# Minibinder variants against a Dyadobacter ester cyclase

The target was an ester cyclase from Dyadobacter.

Target sequence: MENLNQQCAVGFIEDIWNMGRFEKLSNYLHADFRDHSLPKFCQNRFGLILYLKAVKKELRHHTSIEELTCEGELVVIRFSLLSSRRDSQQDEKSVVRGYRYLRMRENKIIDHWEMIQSIKPCAPSDASLALAS

Starting binder: MSKKMKKIFKEMAKQIQSLNLDDPEEVYQAYEYLEILYHMLKTLGASEKSLELAEKLMEFLEYYDPGNKQSFEEALEELIEVFDEEAEQ

Computed backbone of the complex, before any changes:
Amino acid sequence: MENLNQQCAVGFIEDIWNMGRFEKLSNYLHADFRDHSLPKFCQNRFGLILYLKAVKKELRHHTSIEELTCEGELVVIRFSLLSSRRDSQQDEKSVVRGYRYLRMRENKIIDHWEMIQSIKPCAPSDASLALAS
Amino acid sequence: MSKKMKKIFKEMAKQIQSLNLDDPEEVYQAYEYLEILYHMLKTLGASEKSLELAEKLMEFLEYYDPGNKQSFEEALEELIEVFDEEAEQ
């Protein structure tokens, strides 16, 4: 059912990327999961956890889903990711915009690709609510 | 393939068109985007013509010669036209 693939993709963004609830990873990712945007030796589920832990150590970040398109076993997410560095004394924020492409299997993500369209600075007042998590 | 998904593929192709192939880093980026495009097309069971064009475009970039820039751009335009033609049928 297309609704289940959509629910999985949304949950992956919210629980894993945004909230860091890594104990829920197997709810969203297939055992054979690969993130093709990571170095070849760390593309599996554990490699993604290591990557996200490193990101969260350096950045406060939040991903918003701007549009989601689901067709068959493909989910395409147009996203924005708002971030700021944890070690910065200035309240400088940036927005990354792009696409995440998900191949689904058994209603879990088995392949993940990312295409970045832009990276732009963001006014602090526009960003502060999204990063307050 | 739905109209919304074909619009997404066209936007990807246009983003590849915007890359500066005189910059080796952007050639690499174009190859990565084409690889994603190919796998998406394959996942959706797209036409053999679409898959063959995507593969041809990647081959141009694996051994990229600046003299092939126009041929690459023409093949990319052909892929975009295939998306439009298939949508109308």

Every structure and binding outcome described here was predicted by computation, and none was measured.

## The two helices and the target's strands

The effect of p.Gln29Lys and p.Ile36Glu, both in the binder's helix 2, was a large reduction in predicted binding relative to the starting design. Gln29 had made no steady contact, whereas Ile36 had rested on the target's Tyr101 and Trp113. The variant could not be placed with confidence. Burying a carboxylate against aromatic rings is a plausible cause, although the two edits were not separated.

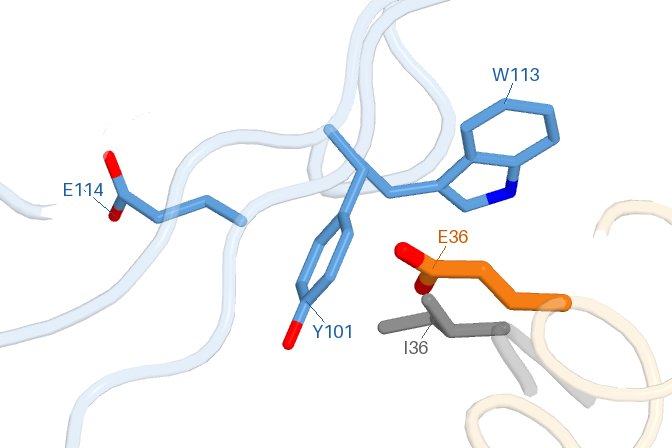
The p.Ile36Glu edit near the target's Tyr101 and Trp113, with the old side chain in gray, the new one in orange and target residues in blue. Throughout, dashed lines are the polar contacts of just the one model drawn; the text follows the consensus of the predictions, so the two can differ.

The variant with p.Ser2Tyr in the N-terminal loop and p.Leu44Tyr in helix 2 was predicted to bind less strongly. Ser2 had held the target's Glu71 through backbone and side-chain hydrogen bonds, which Tyr2 lost. Tyr44 kept leucine's contacts with the target's Glu71 and Leu74 and hydrogen-bonded to Glu71. Helix 1, however, lost contacts with the target's Tyr99 and Met115, suggesting that the larger rings had shifted the binder.

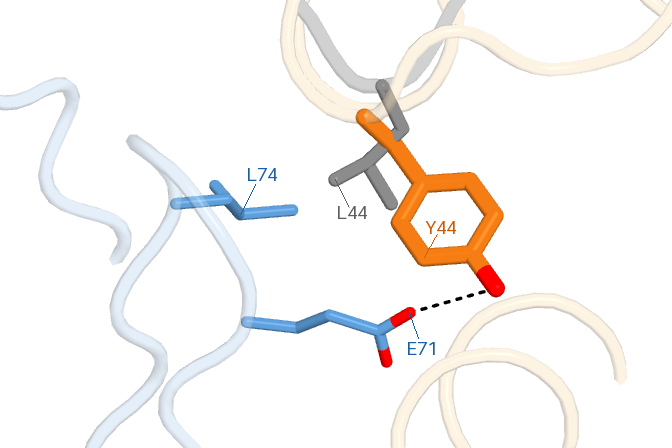
The p.Leu44Tyr edit beside the target's Glu71 and Leu74.

With p.Glu11Arg and p.Met12Trp in helix 1, predicted binding weakened. Arg11 preserved the hydrogen bond to the target's Tyr99 but brought a positive charge close to its Arg78. Trp12 lay on the target's Tyr101 and Met115, as methionine had, while the binder's Gln15 lost its hydrogen bond to the target's Ile116 backbone. Repulsion, bulk or both may have been responsible.

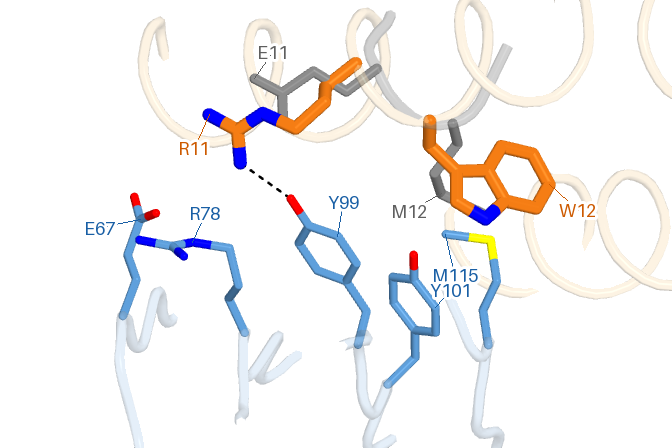
The p.Glu11Arg and p.Met12Trp edits with the target's Arg78, Tyr99, Tyr101 and Met115.

Judged against the best design so far, still the starting one, p.Ile36Thr and p.Thr43Ile in helix 2 reduced predicted binding. The smaller Thr36 kept the target's Trp113 but lost Tyr101. Ile43 retained the target's Arg103 and reached Trp113, giving up Glu73 and Leu74. This redistribution may have been costly, but it did not show that either residue was unsuitable in itself.

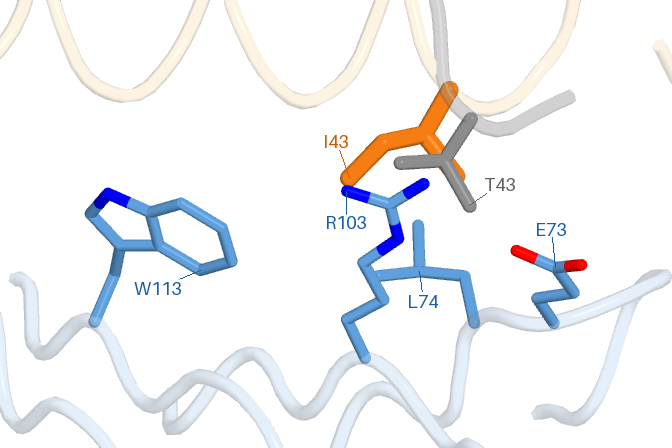
The p.Thr43Ile edit among the target's Glu73, Leu74, Arg103 and Trp113.

The p.Ile8Leu and p.Met12Trp variant was expected to bind much less strongly. In helix 1, Leu8 kept isoleucine's contacts with the target's Thr69 and Val76 and added Tyr99, and Trp12 stayed on Tyr101 and Met115. The binder's Gln15 again lost its bond to the target's Ile116, along with its contact with Gln117. That recurring loss suggested that the indole crowded this part of the helix.

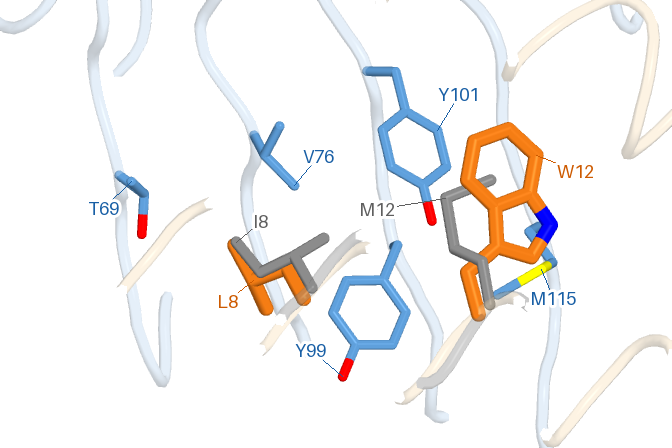
The p.Ile8Leu and p.Met12Trp edits against the target's Thr69, Val76, Tyr99, Tyr101 and Met115.

## Around the target's Glu67, Thr69 and Leu74

With p.Lys4Phe in helix 1 and p.Leu44Asn in helix 2, predicted binding weakened sharply. Lys4 had formed a salt bridge with the target's Glu67 and leaned on Thr69, while Leu44 had covered Glu71 and Leu74. No reliable complex emerged. Phenylalanine cannot pair with a carboxylate and asparagine is a poor partner for leucine, so either edit could have contributed.

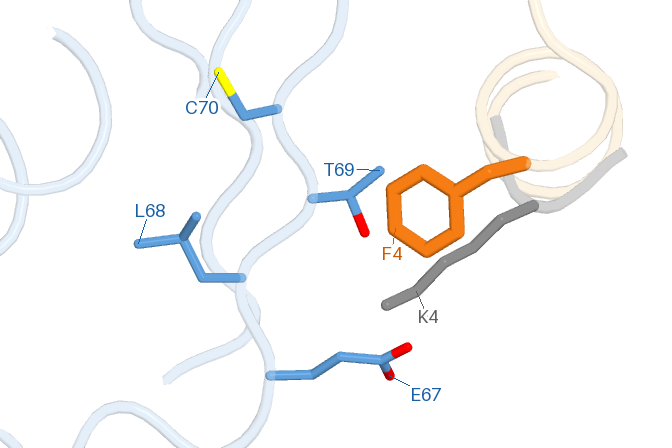
The p.Lys4Phe edit near the target's Glu67 and Thr69, with the variant laid onto the earlier design's pose.

The effect of p.Leu44Ala alone was a reduction in predicted binding. Alanine scarcely reached the target's Glu71 and Leu74, which the binder's Met1 and Phe9 now touched, respectively, and Gln15 slipped off the target's Gln117. As a single edit, this was direct evidence for Leu44, probably because its length and nonpolar surface covered Leu74.

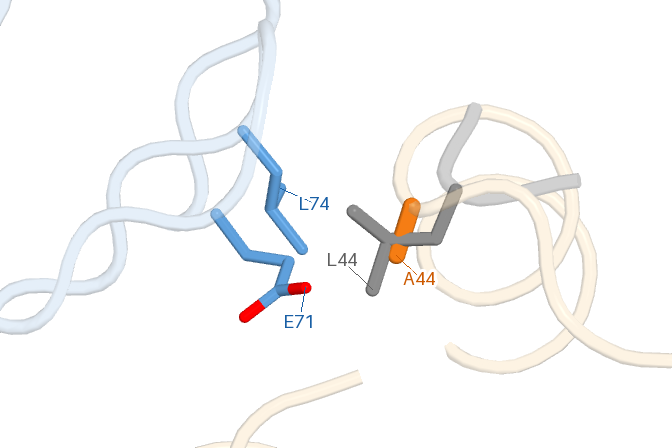
The p.Leu44Ala edit facing the target's Glu71 and Leu74.

The variant carrying p.Lys4His and p.Ile36Leu was predicted to bind less strongly. His4 replaced the salt bridge with hydrogen bonds to the target's Glu67 and Thr69, while Leu36 met the same Tyr101 and Trp113 as isoleucine. Losing the charge pair or changing the branching at position 36 may have mattered, but the contacts did not settle it.

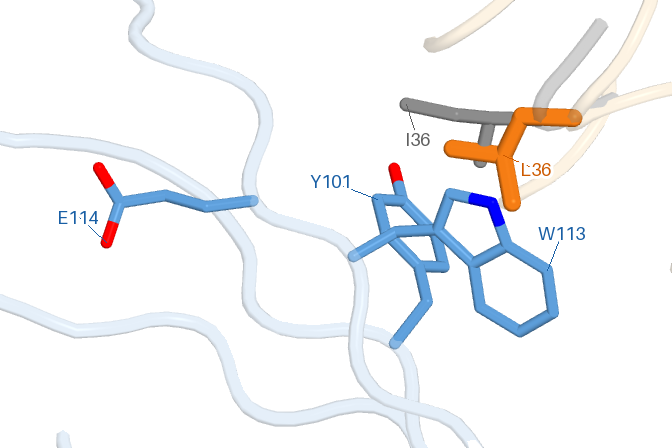
The p.Ile36Leu edit against the target's Tyr101 and Trp113.

With p.Lys4Asp and p.Ile8Leu in helix 1, modelled binding weakened. Asp4 only grazed the target's Thr69 and, being acidic, could not form the salt bridge to Glu67. Leu8 stayed on the target's Val76 but exchanged Thr69 for Tyr99. Together they seemed to loosen the helix's hold around Thr69.

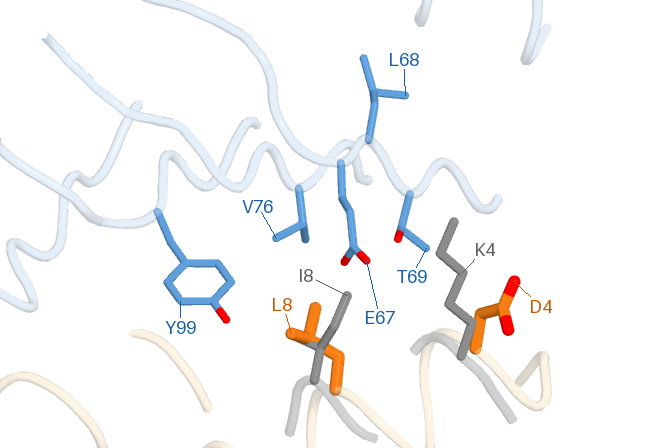
The p.Lys4Asp and p.Ile8Leu edits near the target's Glu67, Thr69, Val76 and Tyr99.

Against the best design so far, the effect of p.Lys4Tyr, p.Ile8Met and p.Met40Ala was a reduction in predicted binding. Tyr4 kept the target's Thr69 without the salt bridge, and Met8 left Thr69 to lie along Glu67, Val76 and Tyr99. In helix 2, Ala40 still touched the target's Leu74 and Tyr101, though a methyl group presumably filled that space less well than methionine.

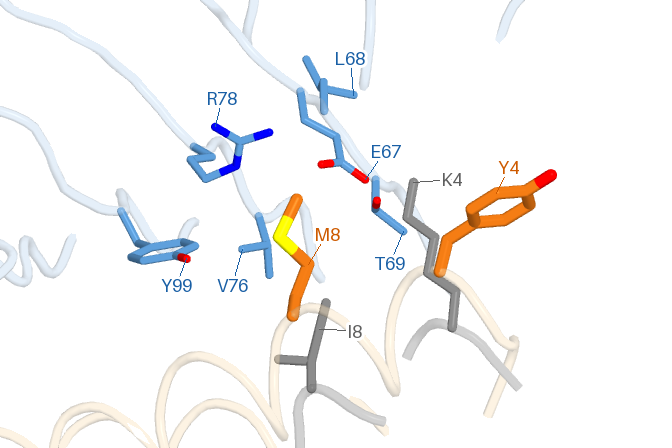
The p.Lys4Tyr and p.Ile8Met edits with the target's Glu67, Thr69, Val76 and Tyr99.

## The aromatic patch at the target's Tyr101 and Trp113

The p.Met40Leu variant was predicted to bind more strongly and became the best design so far. Leu40 preserved methionine's contacts with the target's Leu74 and Tyr101 and added Trp113. With no other edit present, the gain belonged to this one. A branched, less flexible side chain probably fitted this hydrophobic patch more snugly.

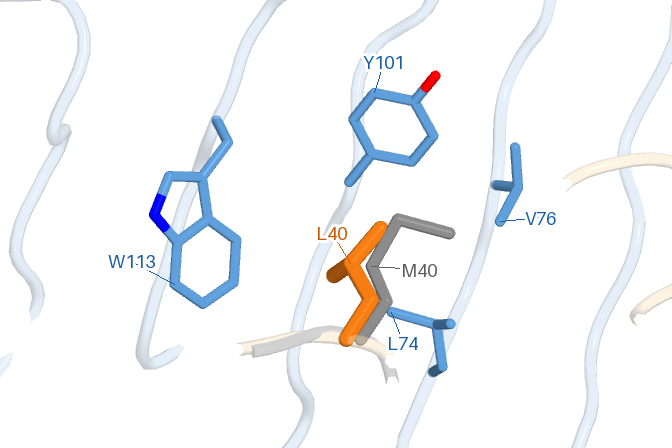
The p.Met40Leu edit among the target's Leu74, Val76, Tyr101 and Trp113.

With p.Phe9Leu and p.Ile36Thr added to that design, predicted binding improved, and both were carried forward. Phe9 in helix 1 had only brushed the target's Leu74, and Leu9 made no steady contact. Thr36 again kept the target's Trp113 without Tyr101, and the binder's Lys4 lost its salt bridge. The contacts did not explain the gain, but Thr36 had now fared differently with different neighbours.

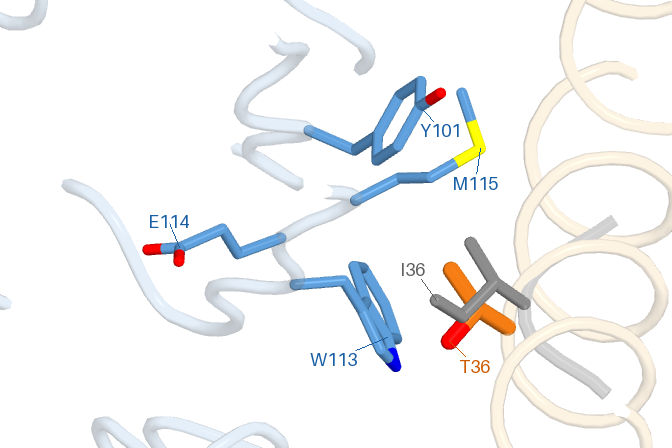
The p.Ile36Thr edit beside the target's Tyr101, Trp113 and Met115.

## Along both helices, from the target's Glu71 to Gln117

The effect of p.Met5Ala, p.Tyr33Trp and p.Leu44Ala, judged against this updated design, was a large predicted reduction. Met5 in helix 1 had covered the target's Glu71, Leu74 and Val76, beside Leu44. Tyr33 in helix 2 had rested on the target's Met115 and hydrogen-bonded to the Ile116 backbone. The variant had no dependable binding mode, plausibly because the alanines hollowed out one end of the interface while tryptophan removed a hydroxyl at the other.

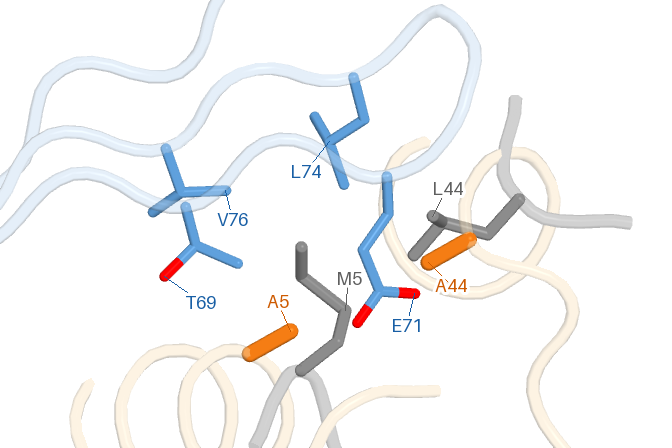
The p.Met5Ala and p.Leu44Ala edits over the target's Thr69, Glu71, Leu74 and Val76.

The p.Gln15Ala and p.Thr43Ser variant was expected to bind far less strongly. Ala15 kept the target's Gln117 but lost Met115 and the bond to Ile116. Ser43 left the target's Glu73 and Arg103 for Leu74 and a hydrogen bond to Tyr101. The binder's Lys7 and Glu11 gained salt bridges, yet Met5 and Leu40 came off the target's Leu74, and Met12 off Tyr101. New polar contacts apparently could not replace that packing.

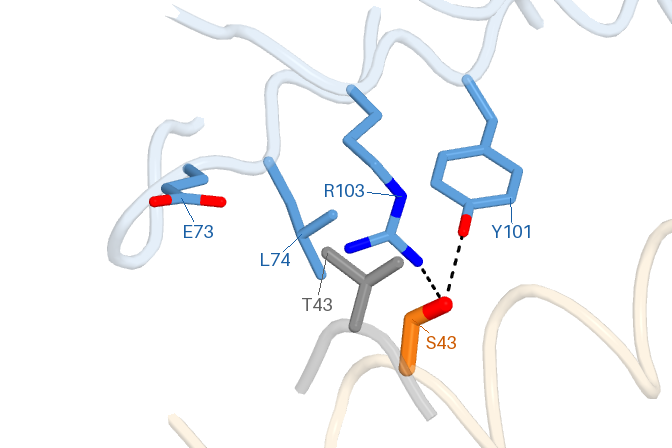
The p.Thr43Ser edit among the target's Glu73, Leu74, Tyr101 and Arg103.

With p.Lys4Leu, p.Glu11Asn and p.Leu40Ile, predicted binding weakened greatly. Leu4 stayed on the target's Thr69. Glu11 had by then been hydrogen-bonding to the target's Gln117, whereas Asn11 merely skimmed Tyr99. Ile40 kept all of leucine's partners, though its branching may have fitted them differently. These modest contact changes did not account for so large a drop.

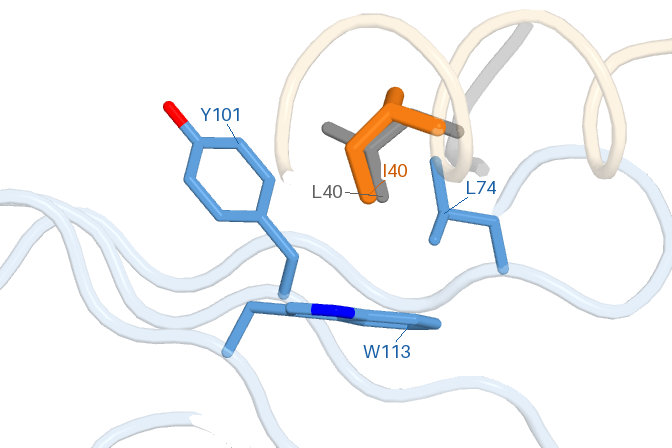
The p.Leu40Ile edit against the target's Leu74, Tyr101 and Trp113.

The effect of p.His39Tyr and p.Leu40Ala in helix 2 was also a large reduction in predicted binding. Tyr39 lay on the target's Trp113 as histidine had, but Ala40 lost Leu74 and Trp113, keeping only Tyr101. The contacts of helix 1 rearranged too, with Ile8 leaving the target's Thr69. An underfilled hydrophobic patch was a likely contributor.

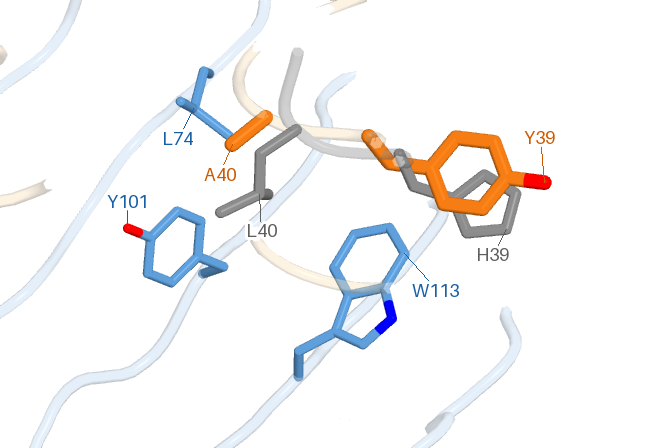
The p.His39Tyr and p.Leu40Ala edits near the target's Leu74, Tyr101 and Trp113.

The variant with p.Met1Ile and p.Ser2Gly in the N-terminal loop was predicted to bind less strongly. Ile1, like methionine, hardly met the target's Glu71. Gly2 kept the backbone hydrogen bond to Glu71 but had no hydroxyl for the side-chain one. That loss, perhaps with a floppier loop, may have outweighed the binder's Glu11 regaining its bond to the target's Tyr99.

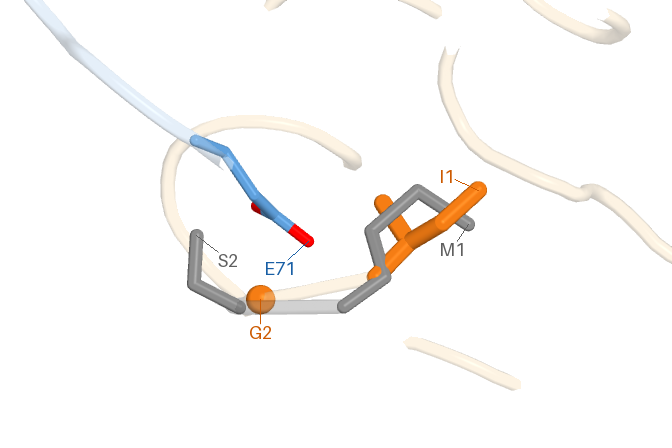
The p.Met1Ile and p.Ser2Gly edits beside the target's Glu71.

With p.Glu11Asp, p.His39Thr and p.Thr43Ile, predicted binding improved, and all three were kept. The shorter Asp11 left the target's Gln117 to hydrogen-bond to and pack against Tyr99. Thr39 stayed on the target's Trp113, and Ile43 added Leu74 to Glu73 and Arg103, although the binder's Lys4 left the target's Thr69. Ile43 had lost Glu73 and Leu74 when tried earlier, so its fit probably depended on its neighbours. No edit could be credited alone.

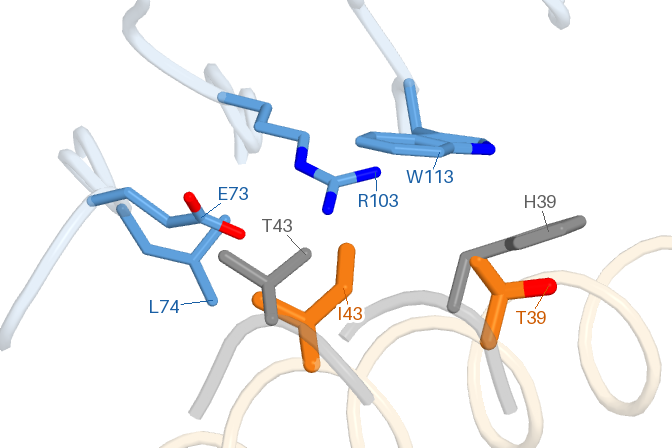
The p.His39Thr and p.Thr43Ile edits with the target's Glu73, Leu74, Arg103 and Trp113.

Judged against that new best design, the effect of p.Met12Ala and p.Gln15Ile in helix 1 was a predicted improvement, and both were retained. Ala12 kept the target's Met115 but released Tyr101, while Ile15 held Gln117 and traded Met115 for Tyr99. The binder's Thr36 gained the target's Tyr101 and Met115, although Leu40 lost Trp113 and Leu44 lost Glu71. A small residue at position 12 may have let the helices settle closer, consistent with tryptophan's poor showing there.

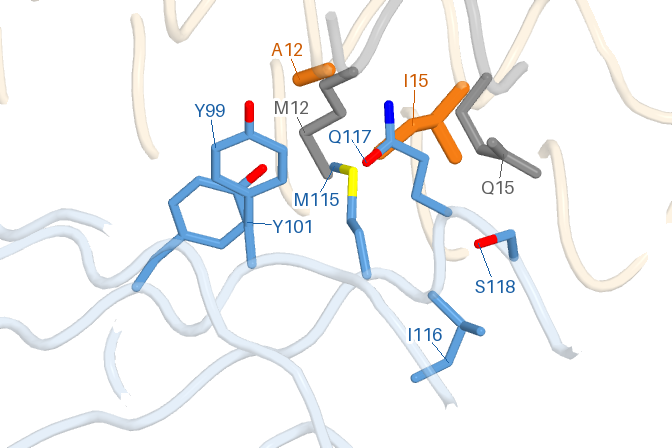
The p.Met12Ala and p.Gln15Ile edits against the target's Tyr99, Tyr101, Met115 and Gln117.

## What the target wants from a binder

This last variant was the best overall, with a confidently modelled interface and far better predicted binding than the start. It carried p.Phe9Leu, p.Glu11Asp, p.Met12Ala, p.Gln15Ile, p.Ile36Thr, p.His39Thr, p.Met40Leu and p.Thr43Ile.

Final binder: MSKKMKKILKDAAKIIQSLNLDDPEEVYQAYEYLETLYTLLKILGASEKSLELAEKLMEFLEYYDPGNKQSFEEALEELIEVFDEEAEQ

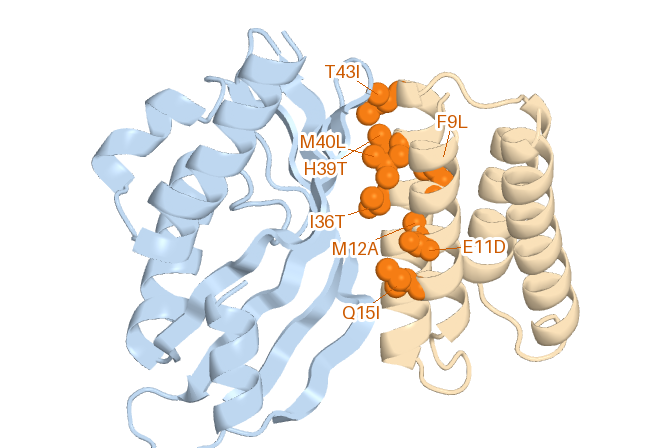
The whole final complex, with the target in pale blue, the binder in pale orange and side chains that differ from the start as orange spheres.

The predictions favored two helices laying mostly compact, nonpolar side chains across the target's strands. The clearest evidence, from single edits, supported leucine at binder position 40, on the target's Leu74 and Tyr101, and at position 44, on Leu74. Met5 and Ile8 remained over the target's Val76. In combination, the predictions also favored Ala12 on the target's Met115, Ile15 on Tyr99 and Gln117, Thr36 and Thr39 on Trp113, and Ile43 on Glu73 and Arg103.

Around that core, the favored design paired the binder's Ser2 with the target's Glu71, Asp11 with Tyr99, and Tyr33 with the Ile116 backbone. Lys4 again bridged to the target's Glu67, though that bridge had come and gone along the way.

The predictions argued against shortening Leu44 and, less directly, against alanine at binder positions 5 and 40, tryptophan at 12, an acid at 4 or 36, and arginine at 11 near the target's Arg78. Because most edits came in groups, these preferences were best read as depending on their neighbours.